Target, the outer membrane protein TolC from Leptospira ryugenii (possibly a single domain of it): MKIDEALQIMQSSLDSLKESEVIKVSIKVTPELVLLGKGSPFDSLGFVTLMTEMEDRMSRLTGQDIFFNIMEVSNFNIDNPFLSAQAFGEYMISLV

Starting antibody Fv, numbered sequentially along each chain: VH: EVQLQESGPSLVKPSQTLSLTCSVTGDSVTSHGRSWIRKFPGNKLEYMGYISSDGGTYYHPSLKSRISITRDTSKNQYYLQLNSVTTEDTATYYCARVPAYYWGQGTSVTVSS VL: DIVLTQSPATLSVTPGDSVSLSCRASQSSVGYYHWYQQKSHESPRLLIKYVINRISGIPSRFSGSGSGTDFTLSINSVETEDFGMYFCQQAYYPPFTFGGGTKLEIK

Structure prediction before any mutation:
């Protein structure tokens, strides 16, 4: 899996969240999009729903049961949490 | 199919080191975080710690001074060492992938003189 | 540490009853709350991830709900295979913690 494919999975997941009205506005995935932390457009419900949508898409793609652990994302610090789409996309690639 | 299997002694004397092995099949030990979880008599679960896919470790603060989680990628195994055990460490020990969708069958360890 | 308090400690029911198991967190967190079932002589089994999301292969009679600090596992029409221990877990802020468990037993 390439980074562009990982970001497309994120985009498809966000489009689904908008369609179901879990988020109120359409959000474009860029490498700099903040998924969690300062500058994130997501509340707690939005964040965990996004994680679930991406897990489901990854599981269908790989034929495995995919569960994310954000503690596995490189340089993630729980005391000052921050996840960019780029960093999370690289983490997604490492799971396949 | 992903499988995890614990192995090690069922009886350990107080003050000794408890050493357990988790053998992983169906994926690489480095593909996900790998954890140790124990269940005490009375059905209380404790998340002891884990080793991340890149080798970083996290330990429960109450165990930090005496726990070590390591791995051997060539054997596809990871390990628990718990130093200076007491009878309060008597439990069933599980290895589990992080997050804990896949669990081993568990191994019962009694700490007794 | 986030302490998870499960209630009741024991729930005695007849097959066919519908039940709710409570899990209360000592502080608010991101929605990384999971539910596990553990039957006698078995390893724990993940039932529900992220408060509400049932794991593939788990019967539809199991459902999760809740927000903030209060979370519920519901079982509609308990079947005989459902008896055992149920644990909630928070898996966002280390140390990751489990609730004390609810034993679901036959009346």
């Amino acid at each position: 899996m390439k980074i562009d494919e990982a970001l497309q999975i994120m985009q498809s997941s966000l489009d689904s969240l908008k369609e179901s009205e879990v988020i109120k506005v359409s959000i474009k995935v860029t490498p700099e999009l903040v998924l969690l932390g300062k500058g994130s457009p997501f509340d707690s419900l939005g964040f965990v729903t996004l994680m679930t949508e991406m897990e489901d898409r990854m599981s269908r793609l790989t034929g495995q049961d995919i569960f994310f652990n954000i503690m596995e994302v490189s340089n993630f610090n729980i005391d000052n949490p921050f996840l960019s789409a780029q960093a999370f996309g690289e983490y997604m690639i490492s799971l396949v | 199919e992903v499988q995890l299997q614990e192995s090690g002694p069922s009886l350990v004397k107080p003050s000794q080191t408890l050493s357990l092995t988790c053998s992983v099949t169906g994926d690489s030990v480095t593909s996900h975080g790998r954890s140790w979880i124990r269940k005490f008599p009375g059905n209380k679960l404790e998340y002891m710690g884990y080793i991340s896919s890149d080798g970083g470790t996290y330990y429960h603060p109450s165990l930090k001074s005496r726990i070590s989680i390591t791995r051997d990628t060539s054997k596809n195994q990871y390990y628990l060492q718990l130093n200076s055990v007491t009878t309060e460490d008597t439990a069933t020990y599980y290895c589990a992938r992080v997050p804990a969708y896949y669990w081993g069958q568990g191994t019962s360890v009694t700490v007794s003189s | 540490d986030i302490v998870l308090t499960q209630s009741p400690a024991t729930l005695s029911v007849t097959p066919g009853d519908s039940v709710s198991l409570s899990c209360r967190a000592s502080q608010s967190s991101v929605g990384y709350y999971h539910w596990y079932q553990q039957k006698s002589h078995e390893s724990p089994r993940l039932l529900i991830k992220y408060v509400i999301n049932r794991i593939s292969g788990i019967p539809s009679r199991f459902s999760g709900s809740g927000s903030g600090t209060d979370f519920t596992l519901s079982i509609n029409s308990v079947e005989t295979e459902d008896f055992g221990m149920y644990f909630c877990q928070q898996a966002y802020y280390p140390p990751f913690t489990f609730g004390g468990g609810t034993k679901l037993e036959i009346k």

VL lies against a hydrophobic patch formed by target L36, F47, V48, M51, I70 and I78, with T52 and E55 alongside. VH follows the target stretch from D65 to E72, and both chains meet target F67. All structures and binding outcomes here are predictions, with no affinity measurements behind them.

The first mutant is VH S53E + VL Y50H. VH S53, in CDR-H2, hydrogen-bonds to target E72, while VL Y50, in CDR-L2, rests on target V48, M51 and E55 and hydrogen-bonds to E55. For this binder, predicted association is disfavored relative to the starting design. No reliable pose emerges. Glutamate may repel target E72, and histidine may be too short to stand in for tyrosine, but the effects cannot be separated.

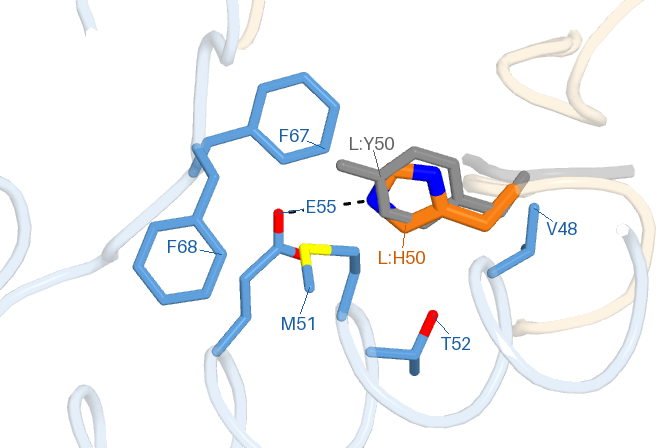
VL Y50H near target V48, M51, E55 and F67, with the old side chain gray, the new one orange and target residues blue. Each close-up shows one of several predicted models, with close polar atoms joined by dashes; the discussion ignores those that don't recur across predictions.

VL Y50R alone replaces the same tyrosine over target V48, M51 and E55. The modelled grip on the target loosens, and the complex cannot be placed with confidence. Although arginine could in principle pair with E55, the position probably needs an aromatic ring of the right shape more than a positive charge.

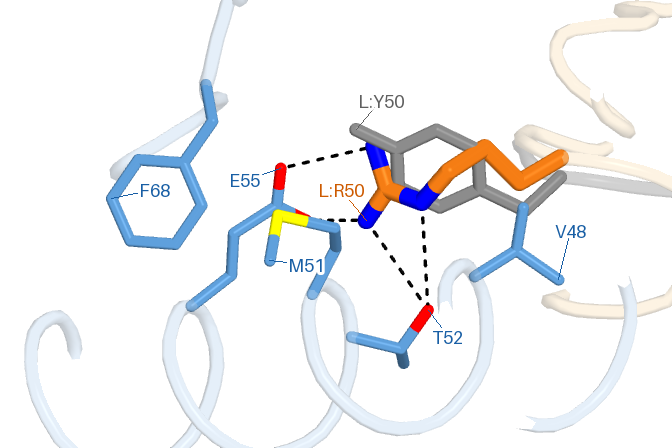
VL Y50R near target V48, M51, T52 and E55.

VH P99Y + VH Y102F alters CDR-H3, where P99 sits against target F67 and Y102 only grazes target D65. This variant is predicted to be a weaker binder than the starting design. Its pose is uncertain, so contacts offer no explanation, though replacing a rigid proline with a bulky ring could reshape the loop.

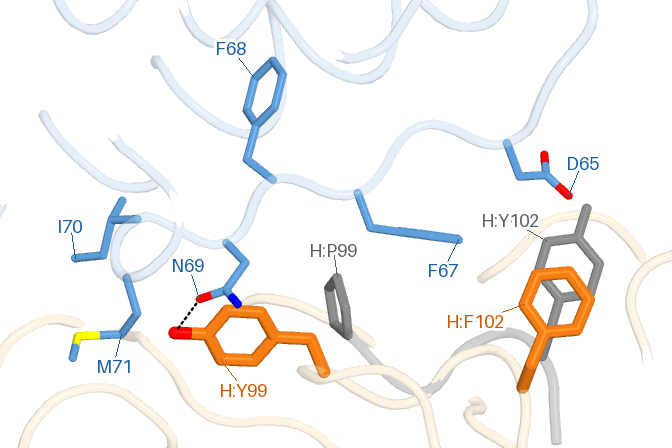
VH P99Y + VH Y102F beside the target stretch from D65 to M71.

In VH H32R + VL V30Y, the original CDR-H1 histidine scarcely reaches target E72, and the CDR-L1 valine touches target F47. Predicted association is strongly favored over the starting design, and both swaps are kept. VH R32 hydrogen-bonds to target Q64 and the backbone of L95, also lying against L95, while VL Y30 spreads over target L36, S44 and F47. VL H34 and Y50 gain contact with target F67, although VH Y101 leaves it and VL G31 loses its bond to target S44. Both larger side chains plausibly help by reaching uncovered surface, but their shares are unknown.

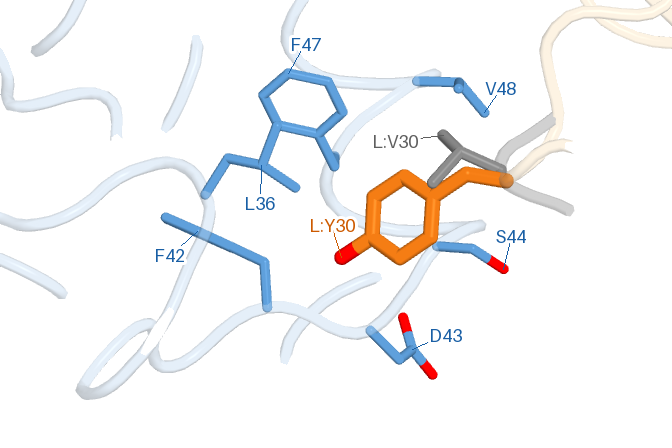
VL V30Y near target L36, S44, F47 and V48.

VL F96K changes a CDR-L3 residue that has no lasting contact with the target. The computed grip is much looser than that of the best design so far. The lysine makes no steady contact either, yet VH R32 abandons target Q64 and L95 for the backbone of D65. This position commonly lies between VH and VL, so a charge here may disturb how the domains support the loops.

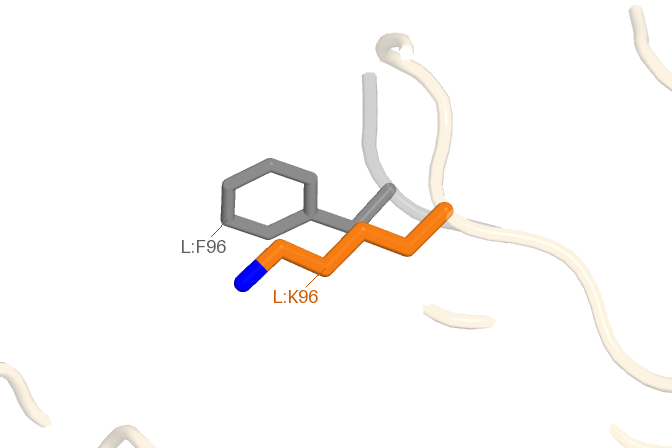
VL F96K, with no target residue close enough to be drawn.

VH V98E replaces a CDR-H3 valine that only brushes target N69. The variant is predicted to be a severely compromised binder, and no dependable pose is found. So light a contact does not account for the loss, and the valine may mainly support its own loop.

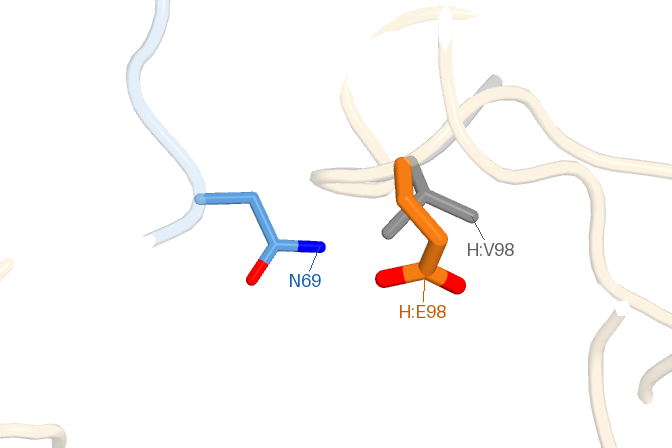
VH V98E beside target N69.

Next is VH Y101K + VL Y32F. The VH tyrosine, in CDR-H3, rests on target D65, and the VL tyrosine, in CDR-L1, on target F47 and V48. Predicted association is strongly favored over the best design so far, and both swaps carry forward. VH K101 forms a salt bridge with target D65 and reaches F67, while VL F32 extends to target M51 and I70. A positive charge suits the aspartate, and a ring without a hydroxyl suits the nonpolar patch, so either or both may explain the gain.

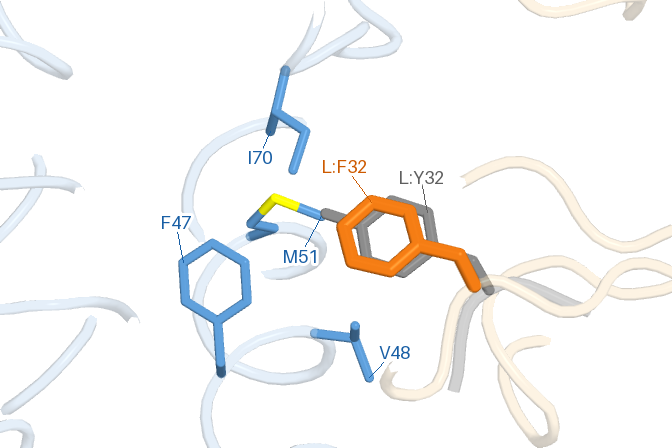
VL Y32F among target F47, V48, M51 and I70.

VH V98I adds a carbon to the valine, which now rests against target N69. The modelled grip loosens sharply. Isoleucine still meets N69, but VH R32 loses target Q64 and L95. With glutamate also disfavored, the position seems to have little room for a longer side chain, and crowding may displace neighboring CDR-H1.

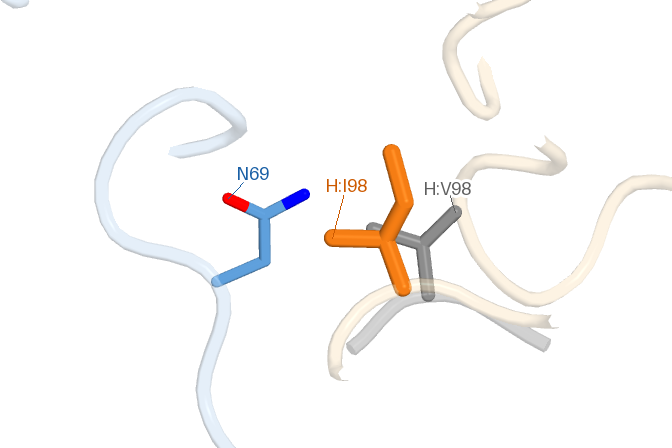
VH V98I beside target N69.

VL Y50W + VL Y92N replaces two tyrosines. VL Y50 covers target V48, M51, E55 and F67 and hydrogen-bonds to E55. VL Y92, in CDR-L3, lies on target I70, F76 and I78 and bonds to the I78 backbone. The variant is predicted to be a far weaker binder than the best design so far. The pose shifts: tryptophan gives up target E55 and F67 while reaching F68, asparagine hardly meets target I78, and VH R32 loses its partners. Both the missing bond to E55 and the reduced hydrophobic cover probably cost something.

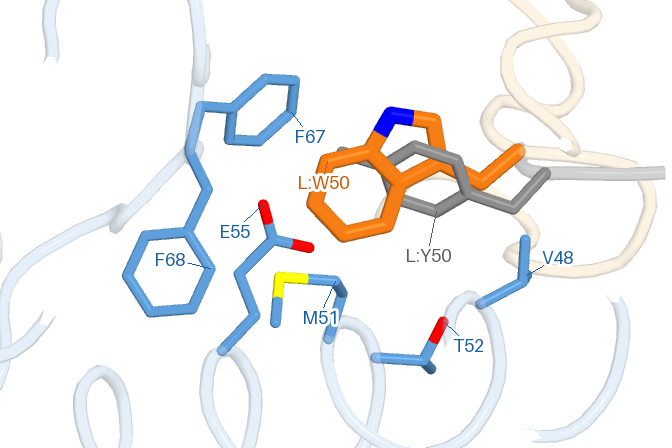
VL Y50W near target V48, M51, E55, F67 and F68.

VH Y50I + VH S52N changes CDR-H2, where the tyrosine skims target N69 and M71 and the serine touches target E72. Computed association is strongly disfavored relative to the best design so far. The new residues make much the same contacts, but VH R32 loses target Q64, VH P99 loses N69 and VL Y93 loses I78. These scattered changes suggest an indirect effect on loop placement that cannot be assigned to either swap.

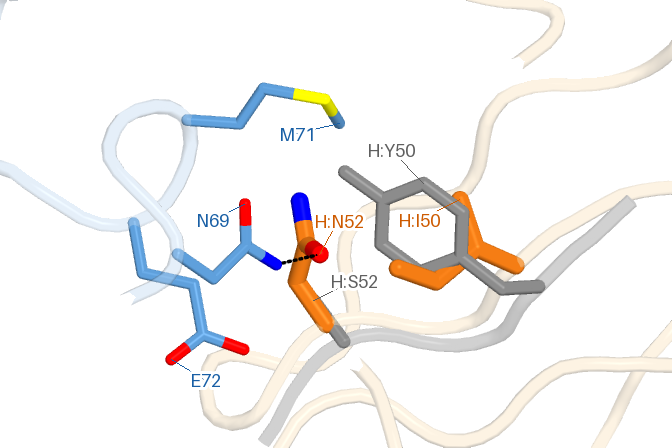
VH Y50I + VH S52N near target N69, M71 and E72.

VL Y50W + VL Y92F revisits the tyrosines that hydrogen-bond to target E55 and the I78 backbone, respectively. The predicted grip loosens greatly. VL F92 covers target L36, I70, I78 and P81. VL W50 touches target E55 without bonding to it and again trades F67 for F68, while VH R32 loses its hydrogen bonds. The tryptophan, shared with the earlier pair, is the likelier cause.

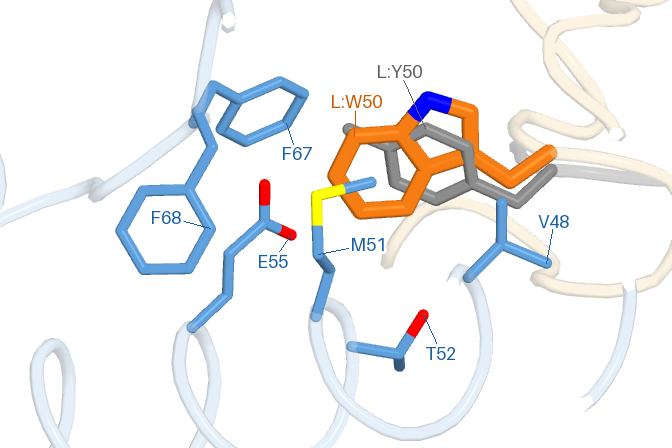
VL Y50W, from the pair with VL Y92F, near target V48, M51, E55 and F68.

VL K49N replaces a framework lysine that forms a salt bridge with target E55 and lies against F67. The variant is modelled as a much poorer binder than the best design so far, with no trustworthy pose. Short, neutral asparagine probably supplies neither the charge nor the reach needed here.

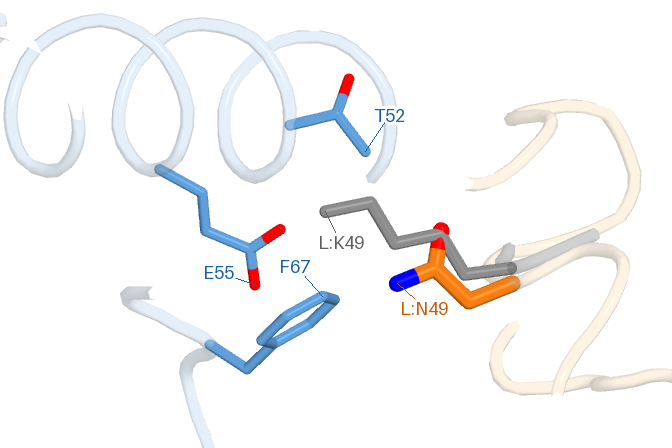
VL K49N near target T52, E55 and F67.

VL Y92F alone removes the hydroxyl from the ring that sits on target I70, F76 and I78 and bonds to the I78 backbone. Predicted association is favored over the best design so far, and the swap is retained. Phenylalanine keeps I70 and I78 and exchanges F76 for L36 and P81, although VH S53 loses a hydrogen bond to target E72. The nonpolar fit apparently outweighs the lost bonds. This also points to VL Y50W as the liability when the two were combined.

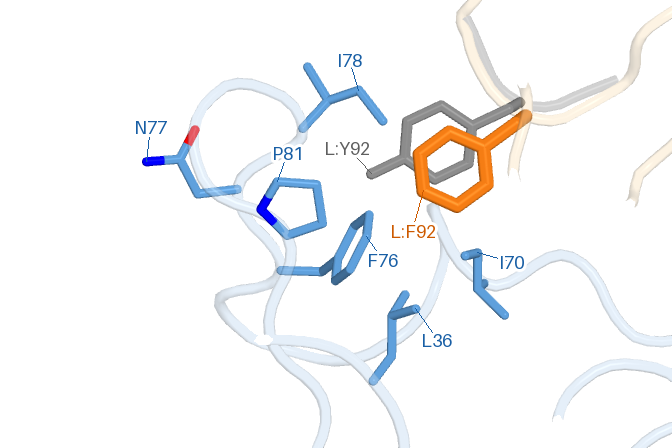
VL Y92F among target L36, I70, F76, I78 and P81.

In VH S52A + VL Y30W, the serine being replaced is now barely within reach of target E72, and the tyrosine rests on target L36. The computed grip loosens relative to the best design so far. Alanine touches E72, tryptophan adds target S44, and VH S53 regains its bond to E72, so the contacts do not explain the decline.

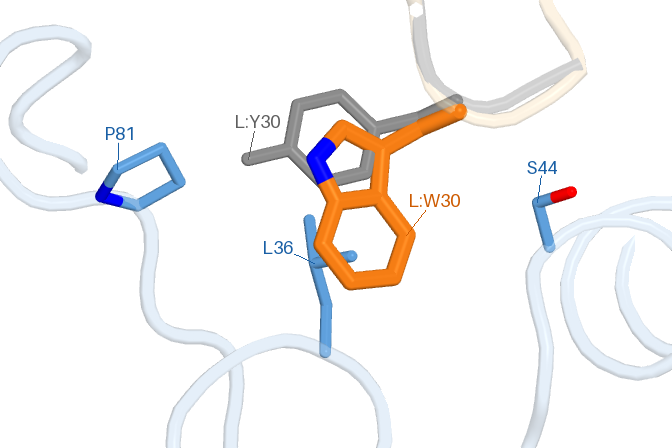
VL Y30W near target L36, S44 and P81.

VH G33D + VH V98P replaces a CDR-H1 glycine at the fringe of target E72 and the valine against target N69. This variant is predicted to bind far more weakly than the best design so far. Aspartate hydrogen-bonds to N69, but proline leaves it and only grazes target F67. Despite new polar contacts elsewhere, VH R32 comes off target L95, VH S53 loses its backbone bond to E72, and VH Y58 loses M71. Either swap could strain its loop, and the aspartate also brings negative charge near target E72.

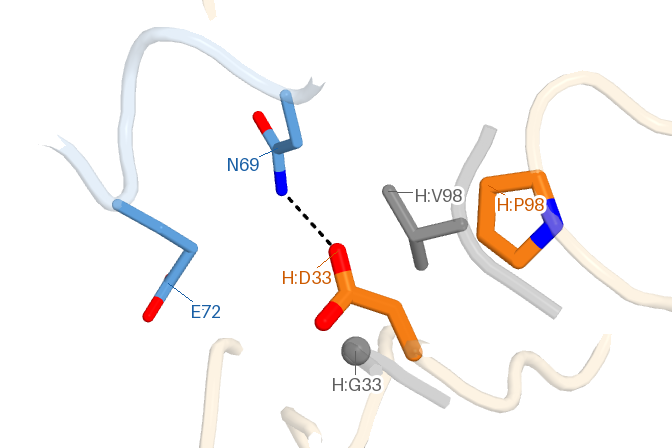
VH G33D + VH V98P near target N69 and E72.

The best design overall carries VH H32R + VH Y101K + VL V30Y + VL Y32F + VL Y92F. It has a confidently modelled interface and is predicted to bind far better than the starting design.

Final sequence: VH: EVQLQESGPSLVKPSQTLSLTCSVTGDSVTSRGRSWIRKFPGNKLEYMGYISSDGGTYYHPSLKSRISITRDTSKNQYYLQLNSVTTEDTATYYCARVPAKYWGQGTSVTVSS VL: DIVLTQSPATLSVTPGDSVSLSCRASQSSYGFYHWYQQKSHESPRLLIKYVINRISGIPSRFSGSGSGTDFTLSINSVETEDFGMYFCQQAFYPPFTFGGGTKLEIK

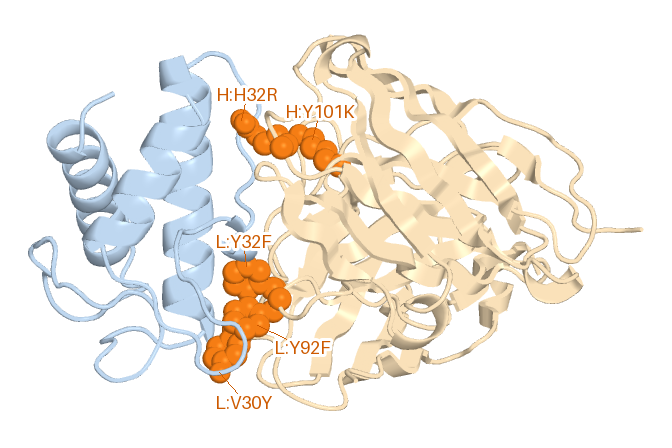
The final complex, with the target pale blue, the binder pale orange and the side chains that differ from the start shown as orange spheres.

Against this target, the predictions favor aromatic cover of the hydrophobic patch: tyrosine at VL 30 over target L36, phenylalanine at VL 32 over F47, V48, M51 and I70, and phenylalanine at VL 92 over L36, I70, I78 and P81. They also favor long, basic side chains at the polar edges, with VL K49 paired to target E55, VH K101 paired to D65, and VH R32 reaching Q64 and L95. Of the retained swaps, only VL Y92F is supported in isolation. Target F67 is held by residues from both chains, including VH P99 and VL K49 and Y50.

The predictions favor keeping tyrosine at VL 50, where it combines ring contact with a hydrogen bond to target E55, and valine at VH 98. They argue against lysine at VL 96, removal of the VL K49 charge and, less certainly, added acidic residues near target E72. Several swaps with large predicted losses also disturb VH R32 indirectly, so even a residue that hardly touches the target may be worth preserving for the loop it supports.